User: The target is an SRPBCC domain-containing protein from Spiroplasma, possibly just one domain of it: MNNYEINLEINIKAPIELVWEEIINFHEYGVWNPVYSFIKGKFDEHSKLKIVLKNNMKLKAKILEINELNNFSWLMTIGPKFLFNSIHNFELVKLDNENCKFIQNEKFAGLGVKRFWKKMKLQTEQGYDYMNMALKYLCENKFKQKK

The starting design is a 93-residue minibinder: MSSERISDLSPKERKELLKWLKKISKLAKKNSSAVEFLLEMLYYVMLGLVKSSKDGSVSKEIIKELKKAYEDAKKNPEGWEKFIDALIKILES

Predicted structure:
Amino acid sequence: MNNYEINLEINIKAPIELVWEEIINFHEYGVWNPVYSFIKGKFDEHSKLKIVLKNNMKLKAKILEINELNNFSWLMTIGPKFLFNSIHNFELVKLDNENCKFIQNEKFAGLGVKRFWKKMKLQTEQGYDYMNMALKYLCENKFKQKK
Amino acid sequence: MSSERISDLSPKERKELLKWLKKISKLAKKNSSAVEFLLEMLYYVMLGLVKSSKDGSVSKEIIKELKKAYEDAKKNPEGWEKFIDALIKILES
Repeated sequence: MNNYEINLEINIKAPIELVWEEIINFHEYGVWNPVYSFIKGKFDEHSKLKIVLKNNMKLKAKILEINELNNFSWLMTIGPKFLFNSIHNFELVKLDNENCKFIQNEKFAGLGVKRFWKKMKLQTEQGYDYMNMALKYLCENKFKQKK
Repeated sequence: MSSERISDLSPKERKELLKWLKKISKLAKKNSSAVEFLLEMLYYVMLGLVKSSKDGSVSKEIIKELKKAYEDAKKNPEGWEKFIDALIKILES
């Protein structure tokens, strides 16, 4: 298989249910998420999403699967699918009642990926790392306020 | 000379790429940061497609034009639209 893949993870000191509710709340992404400015679409399998990044790049995505309190994934494209596409999986792993791990995996394909990988990987990983830290901050603060 | 002979793209893929390039040409004037990613990705994709073409002498001239358009686009936001227009011409020729 190809080697165009990104994997990042972060531990979050909050219940998995609290974190799940934040990652599926597309309406609020623009408030906290450093990568996504706007996501329009329903959180349903096969829903088509319109995504605007903080750098104003416009993307299309289609939700592939949803496993509640576990993961969801989408297929994202830039231009025609043969040019640039990826499958992005957002996963939670319960560690205990007040701790979970958030995992982002993205597998890329297309002519644009093959020829541009080194630079795009670095920039994308940096953005997802900031997203992980922002989600951690959001969820841990909400959890502290509930206690 | 058919534009199909200067790239590895199927007729359907060529039409899809052309349609998208025409759409984003209209958008390039509004946002320079997103443009840098697309500009560099498209440059290297097109460079590869042209290099795989069967007509070597045409490929050399097209590569020269492509490199010039890319370098001009890096210097000036107005160059982005001209770069996309150059890509469209290459795909239509």

How does it sit on the target?

Advisor: Two binder helices cover a mostly hydrophobic patch. In the first, Trp20 lies against the target's Ile78, Gly79, Pro80 and Leu83, while Glu13 meets the target's Phe82. In the second, Phe37 and Met41 share the target's Phe84 and Phe116, and Glu40 forms a salt bridge with the target's Lys119. All structures and outcomes here are computed predictions, not laboratory measurements.

User: What happens on mutating the binder's glutamate 40 to aspartate?

Advisor: Predicted binding is about the same, so the working design is still the starting one. The shorter acid keeps its contact with the target's Phe116 but loses the salt bridge to Lys119, while binder Leu49 picks up target Leu111. This suggests the bridge is dispensable.

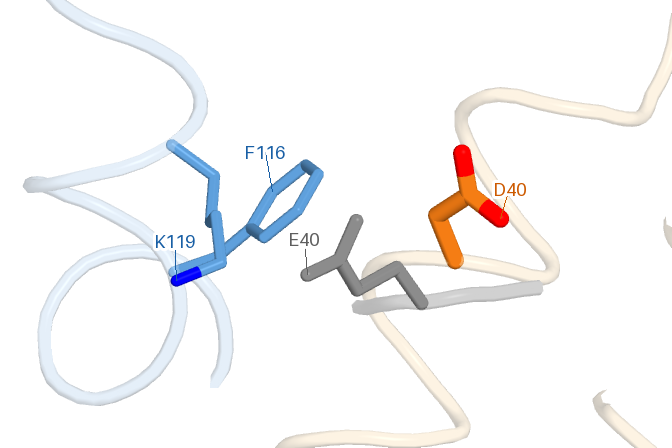
Glutamate 40 to aspartate, with the old side chain gray, the new one orange, and the target's Phe116 and Lys119 blue. Throughout, dashed lines are the polar contacts of just the one model drawn; a bond that most other predictions lack is treated as absent in the text.

User: What about glutamate 16 to tryptophan, leucine 38 to isoleucine and valine 45 to methionine together?

Advisor: This mutant is a far poorer predicted binder and is dropped. The original residues touch the target at Pro80, at Met57, and at Leu83 and Leu111, respectively. The mutant cannot be placed reliably, so its contacts are unknown. Added bulk at 16 or 45 may crowd the interface, but no single mutation can be blamed.

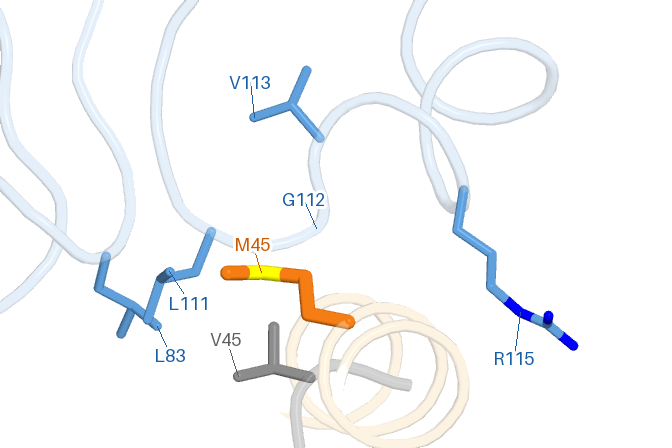
Valine 45 to methionine, near the target's Leu83, Leu111 and Arg115.

User: And glutamate 13 to leucine, alanine 34 to leucine and leucine 38 to lysine?

Advisor: They make a much poorer predicted binder, and none is kept. Ala34 and Leu38, a turn apart on the binder's second helix, both rest on the target's Met57 beforehand, and no dependable pose emerges afterward. Extra bulk and a charge could suit that nonpolar spot badly, though the mutation at 13 may also matter.

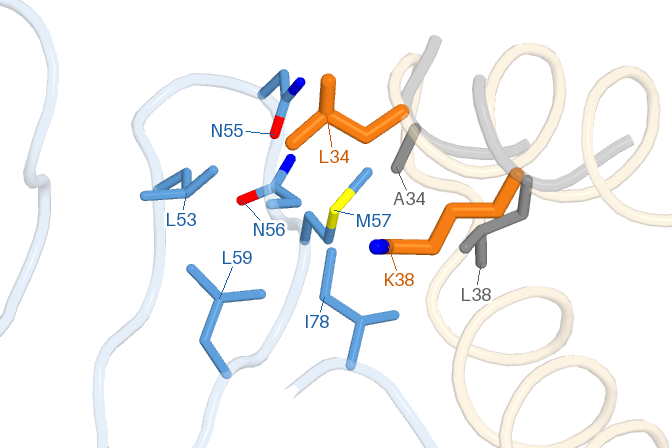
Leucine 38 to lysine and alanine 34 to leucine, laid onto the earlier pose near the target's Asn56, Met57 and Ile78.

User: What does glutamate 13 to leucine do alone?

Advisor: Even alone it gives a far poorer predicted binder, so glutamate stays. Leucine still touches the target's Phe82, but the binder shifts. Its Glu16 moves from target Pro80 to Phe82, its Trp20 loses target Gly79, and its Phe37 trades target Met120 for Ile78. A branched, nonpolar side chain here may favor a less suitable seating of both helices.

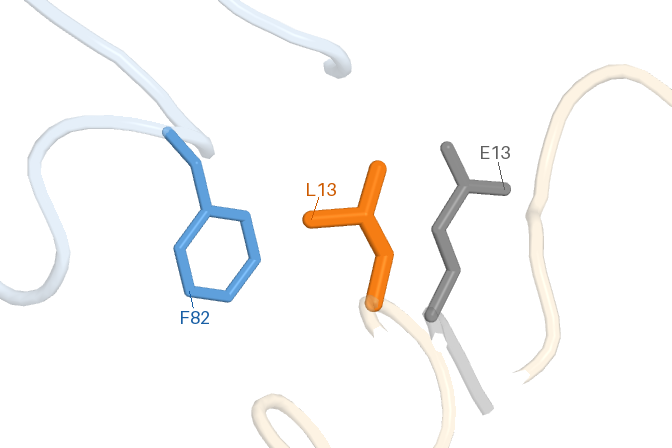
Glutamate 13 to leucine beside the target's Phe82, with the old binder laid onto the new pose.

User: How does phenylalanine 37 to tyrosine fare?

Advisor: It is a poorer predicted binder and is set aside. The ring keeps the target's Met57 and Phe116 but loses Phe84 and Met120. The added hydroxyl probably fits badly among these nonpolar side chains, since burying a polar group is costly without a partner.

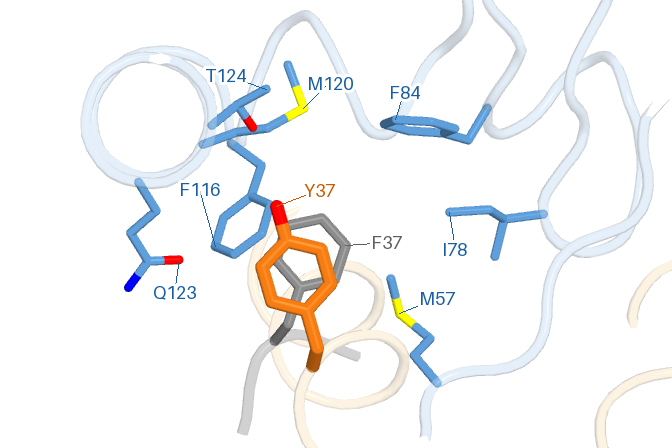
Phenylalanine 37 to tyrosine, among the target's Met57, Phe84, Phe116 and Met120.

User: What about leucine 9 to isoleucine, glutamate 13 to leucine and leucine 17 to phenylalanine?

Advisor: The result is a far poorer predicted binder, and the working design stands. The binder's Leu9, in a loop, and Glu13 originally contact the target's Phe82, which binder Leu17 only grazes. The mutant has no trustworthy placement. Leucine at 13 is harmful alone and could account for this, leaving the other two unjudged.

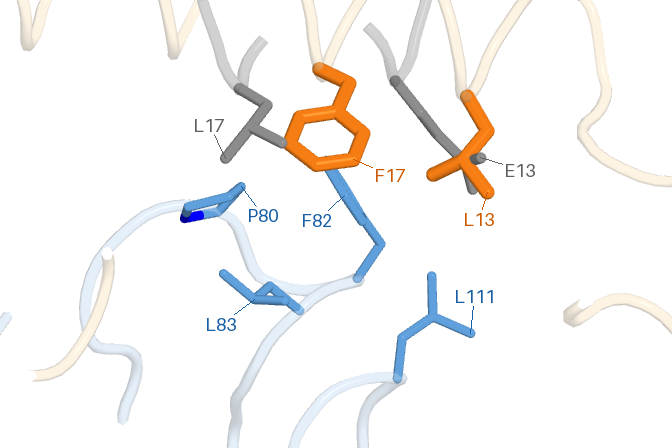
Leucine 17 to phenylalanine and glutamate 13 to leucine, near the target's Pro80, Phe82 and Leu83.

User: And glutamate 16 to alanine?

Advisor: This is a better predicted binder, and it becomes the working design. Alanine touches the target's Pro80 as glutamate does, and binder Leu38 loses target Met57, so the contacts do not explain the gain. Possibly it helps to remove a charge beside the nonpolar proline ring, or alanine steadies the first helix.

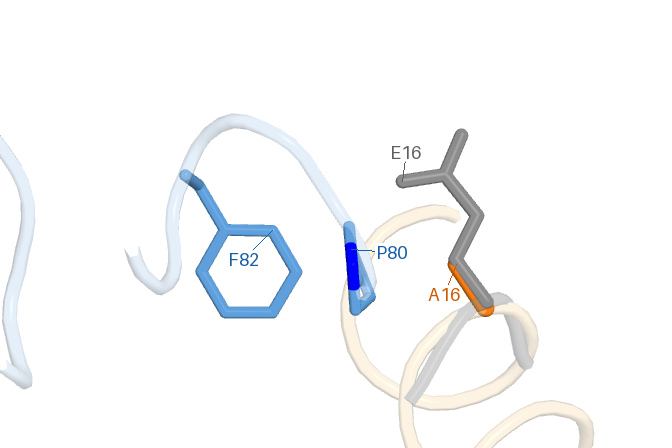
Glutamate 16 to alanine, beside the target's Pro80 and Phe82.

User: From there, what about leucine 9 to methionine, glutamate 13 to tryptophan and glutamate 40 to tyrosine?

Advisor: That combination is a much poorer predicted binder and is discarded. In the working design, positions 9 and 13 meet the target's Phe82 and position 40 meets its Phe116. The mutant's pose is too uncertain to read. A bulky ring at 13 is a plausible cause, but it is not isolated.

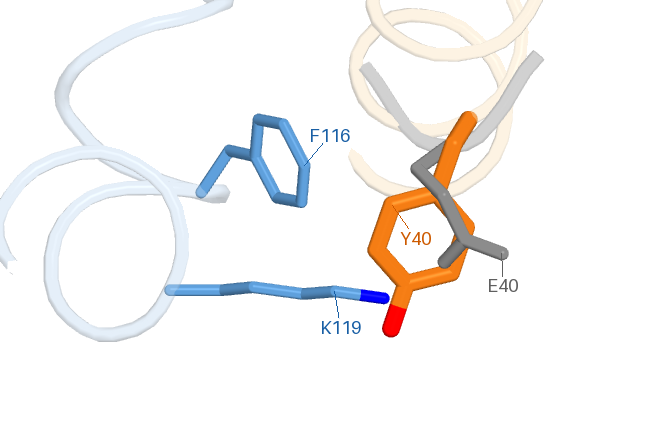
Glutamate 40 to tyrosine, laid onto the earlier pose by the target's Phe116 and Lys119.

User: What comes of tyrosine 44 to aspartate?

Advisor: A poorer predicted binder, so tyrosine remains. On the second helix, Tyr44 just brushes the target's Arg115 and Phe116, whereas aspartate contacts Phe116 and forms a salt bridge with Lys119. Binder Leu38 regains target Met57, but binder Ala34 loses it, and binder Phe37 loses target Phe84. The new charge pair apparently fails to repay the disturbed packing.

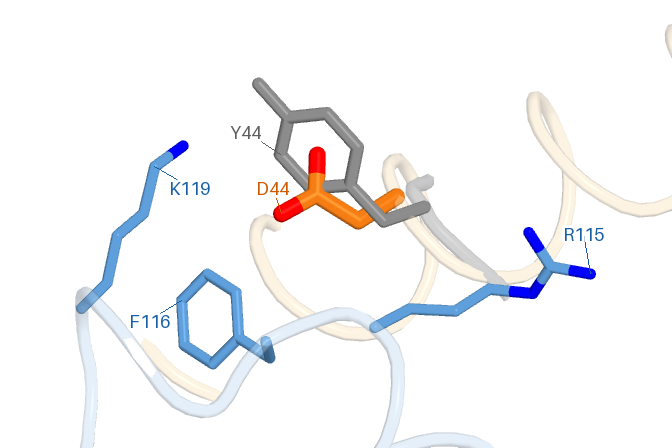
Tyrosine 44 to aspartate, with the target's Arg115, Phe116 and Lys119.

User: And glutamate 13 to glutamine?

Advisor: It is neither a better nor a poorer predicted binder, and Glu13 is retained. Glutamine preserves the contact with the target's Phe82. Set beside the leucine result, this suggests that a slender side chain with a polar tip matters more here than negative charge.

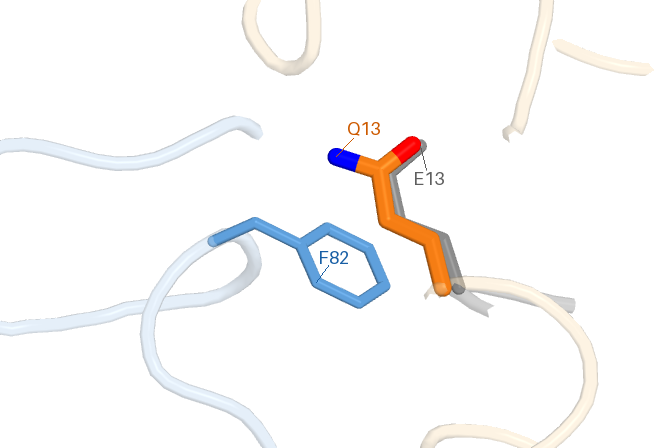
Glutamate 13 to glutamine, next to the target's Phe82.

User: What about leucine 17 to alanine?

Advisor: The mutant is a far poorer predicted binder and is not kept. Leu17 now rests on the target's Phe82, and alanine does too, but the pose moves. Binder Ala16 loses target Pro80, and binder Trp20 loses target Ile78 and Leu83, although binder Leu38 gains Ile78. Leucine's bulk seems to hold the first helix in position.

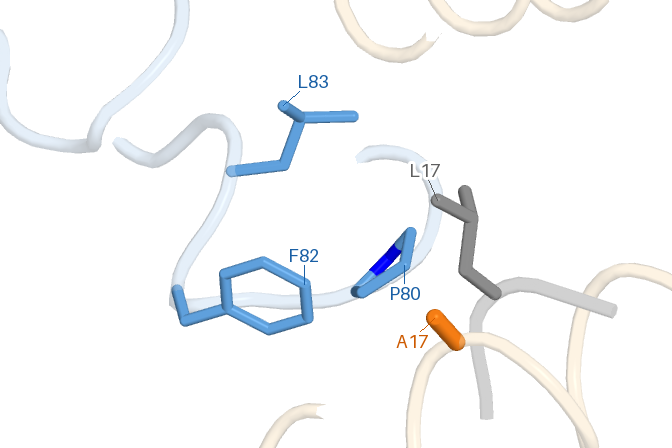
Leucine 17 to alanine, near the target's Pro80, Phe82 and Leu83.

User: And leucine 17 to tryptophan, phenylalanine 37 to valine and leucine 38 to tryptophan?

Advisor: Together they yield a much poorer predicted binder, which is dropped. Beforehand, Leu17 meets the target's Phe82, Phe37 meets its Met57, Phe84 and Phe116, and Leu38 skims its Ile78. No reliable pose remains. Valine may leave a hollow while the tryptophans crowd their neighbors, but these effects cannot be separated.

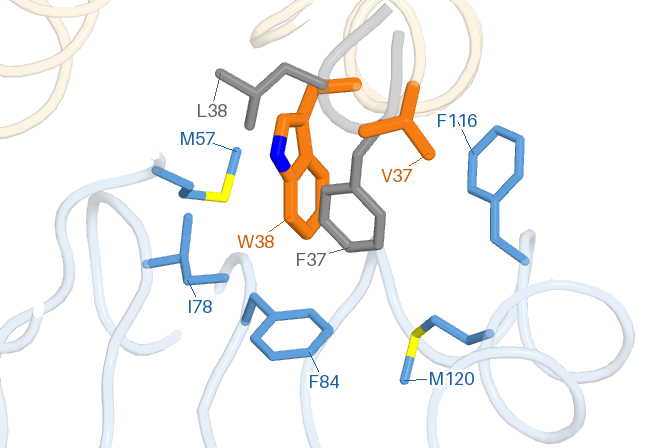
Phenylalanine 37 to valine and leucine 38 to tryptophan, among the target's Met57, Ile78, Phe84 and Phe116.

User: What about tryptophan 20 to phenylalanine, phenylalanine 37 to tryptophan and leucine 38 to isoleucine?

Advisor: This mutant is a better predicted binder, and all three mutations join Ala16 in the working design. Phe20 covers the same target residues as the tryptophan it replaces. Trp37 keeps the target's Met57, Phe84 and Phe116, adds Ile78, and hydrogen bonds to Gln123. Ile38 settles against the target's Met57 and Ile78.

Elsewhere, binder Leu17 and Leu42 gain target Leu83 as binder Val45 loses it, binder Ala34 moves from target Met57 to Asn56, and binder Leu9 leaves target Phe82. Tryptophan's broad ring and NH donor plausibly suit a greasy pocket with a polar rim, but the credit belongs to the set.

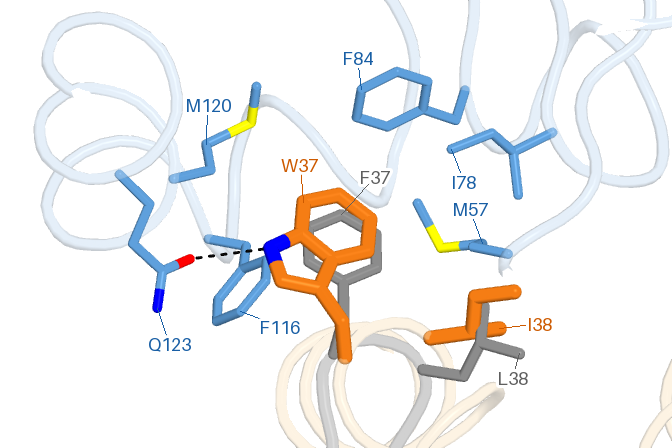
Phenylalanine 37 to tryptophan and leucine 38 to isoleucine, with the target's Met57, Ile78, Phe84, Phe116 and Gln123.

User: How does glutamate 40 to tyrosine do on that design?

Advisor: It is a comparable predicted binder, so Glu40 stays. Tyrosine keeps the target's Phe116 and gives up the salt bridge to Lys119, while binder Tyr44 reaches that lysine and binder Val45 regains target Leu83. As with aspartate, the bridge looks optional.

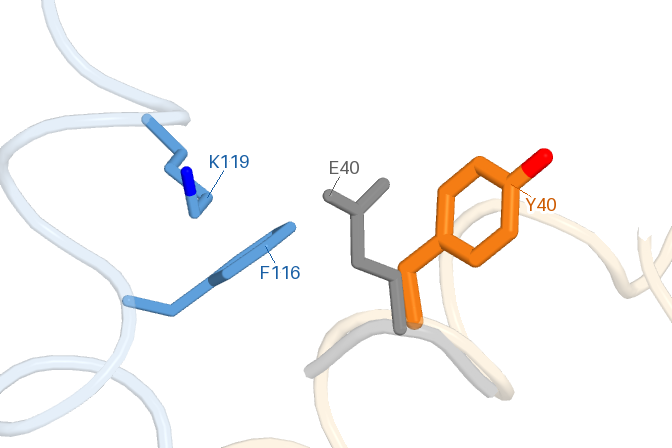
Glutamate 40 to tyrosine, beside the target's Phe116 and Lys119.

User: And phenylalanine 20 to serine?

Advisor: Serine makes a far poorer predicted binder, and phenylalanine is kept. Its ring spans the target's Ile78, Gly79, Pro80 and Leu83, and without it the binder finds no convincing pose. A small polar side chain presumably cannot cover this nonpolar surface as either aromatic residue does.

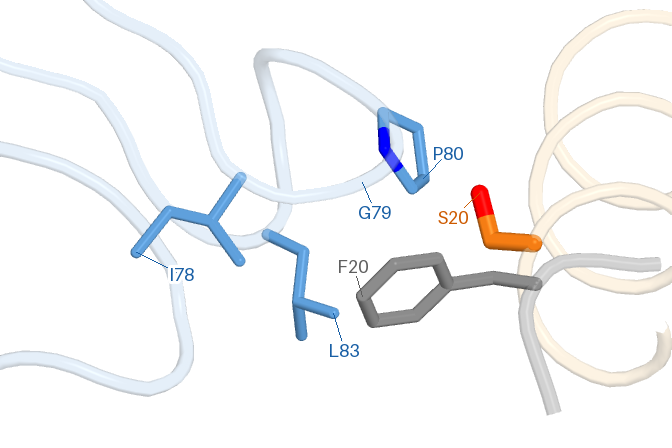
Phenylalanine 20 to serine, with the target's Ile78, Gly79, Pro80 and Leu83.

User: What about phenylalanine 20 to leucine, methionine 41 to threonine and leucine 42 to phenylalanine?

Advisor: This is a much poorer predicted binder, leaving the working design unchanged. All three original residues touch the target's Leu83, and Met41 also reaches the target's Phe84, Gly112 and Phe116. The mutant's placement is unresolved. Reshaping so much of the hydrophobic center probably spoils the fit, though each mutation's share is unknown.

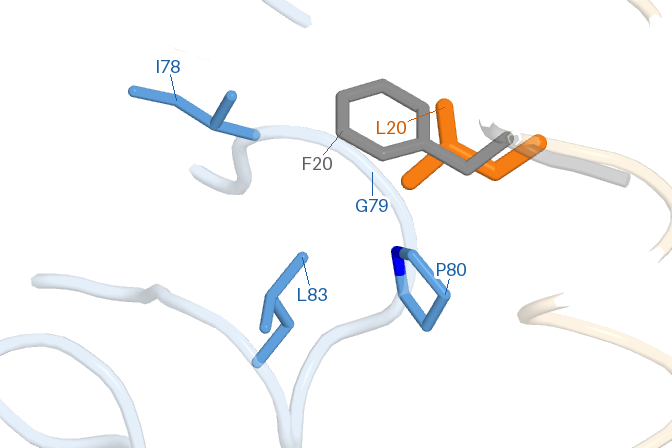
Phenylalanine 20 to leucine, with the target's Ile78, Gly79, Pro80 and Leu83.

User: And alanine 34 to glycine?

Advisor: Predicted binding hardly changes, and alanine is retained. Ala34 leans on the target's Asn56, while glycine only skirts Asn55, Asn56 and Met57. The methyl group at this edge appears to contribute little.

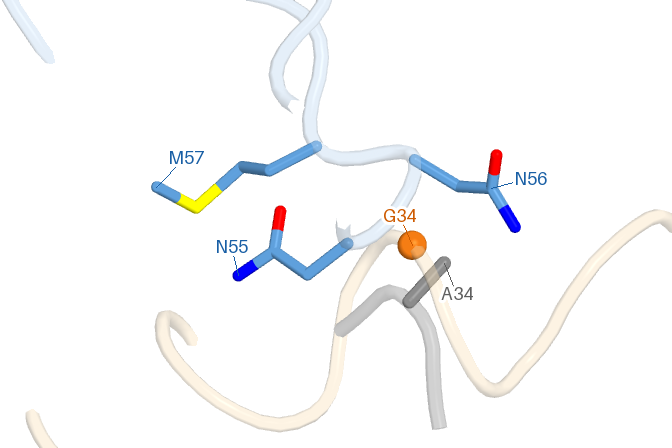
Alanine 34 to glycine, near the target's Asn55, Asn56 and Met57.

User: What about glutamate 13 to histidine, leucine 17 to proline and leucine 49 to tryptophan?

Advisor: A far poorer predicted binder results, and it is discarded. Glu13 and Leu17 share the target's Phe82, Leu17 also meets target Leu83, and Leu49 lightly touches target Arg115. The mutant has no credible pose. Proline lacks a backbone NH and may break the first helix, but the other mutations could contribute.

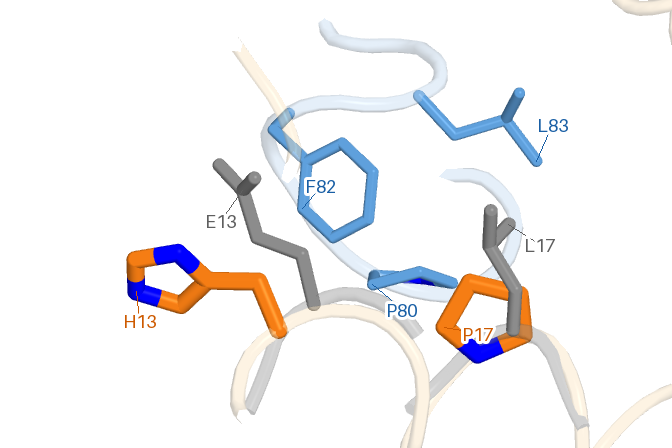
Leucine 17 to proline and glutamate 13 to histidine, laid onto the earlier pose by the target's Pro80, Phe82 and Leu83.

User: And serine 33 to valine, glutamate 40 to alanine and methionine 41 to arginine?

Advisor: That mutant is also a far poorer predicted binder and is not adopted. Ser33 scarcely reaches the target's Asn55, Glu40 pairs with its Lys119, and Met41 sits among its Leu83, Phe84 and Phe116. The new contacts cannot be assigned with confidence. Arginine's charge in that hydrophobic cluster is the likeliest cause, though it is not tried alone.

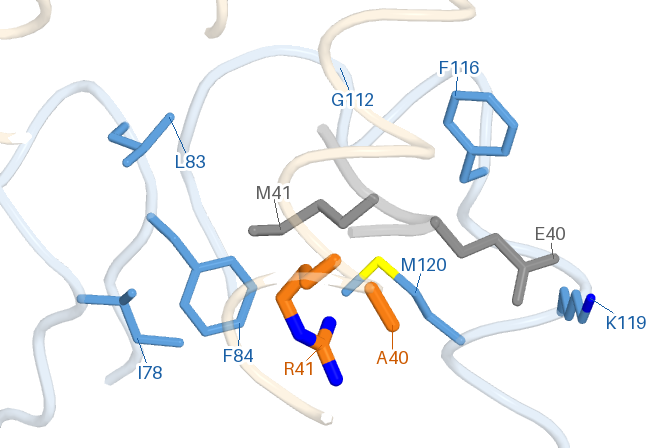
Methionine 41 to arginine and glutamate 40 to alanine, among the target's Leu83, Phe84, Phe116 and Lys119.

User: Which design comes out best overall?

Advisor: The one carrying glutamate 16 to alanine, tryptophan 20 to phenylalanine, phenylalanine 37 to tryptophan and leucine 38 to isoleucine. It is a far better predicted binder than the start, with a confidently modelled interface. Its sequence is: MSSERISDLSPKERKALLKFLKKISKLAKKNSSAVEWILEMLYYVMLGLVKSSKDGSVSKEIIKELKKAYEDAKKNPEGWEKFIDALIKILES

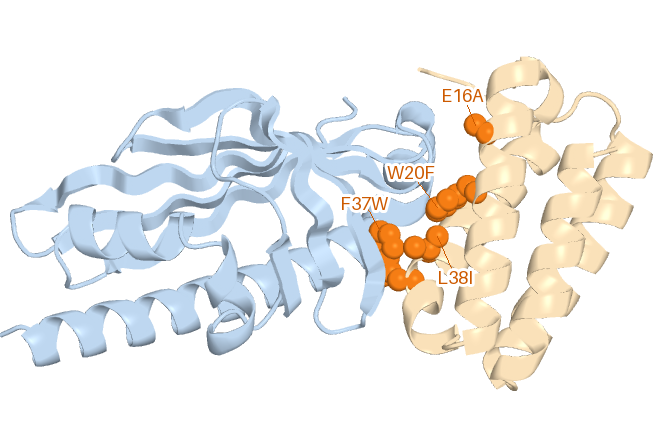
The final complex, with the target pale blue, the binder pale orange, and side chains that differ from the start as orange spheres.

User: So what does this target want from a binder?

Advisor: The predictions favor a closely fitted hydrophobic face. On the binder's first helix, that means an aromatic ring at 20 over the target's Ile78 to Pro80 stretch and Leu83, leucine at 17 against target Phe82, and a small alanine at 16 by target Pro80. Position 13 does best with glutamate or glutamine.

On the second helix, they favor tryptophan at 37, reaching the target's Phe84, Phe116 and Gln123, in combination with the binder's Ile38 and Phe20. Methionine at 41 looks worth keeping, although it is only replaced alongside other mutations. Positions 34 and 40 tolerate the single mutations tried, and a salt bridge to the target's Lys119 brings no clear predicted advantage.

The predictions disfavor leucine at 13, alanine at 17, serine at 20, tyrosine at 37 and aspartate at 44. Less certainly, they also argue against proline within the first helix and positive charges at 38 or 41.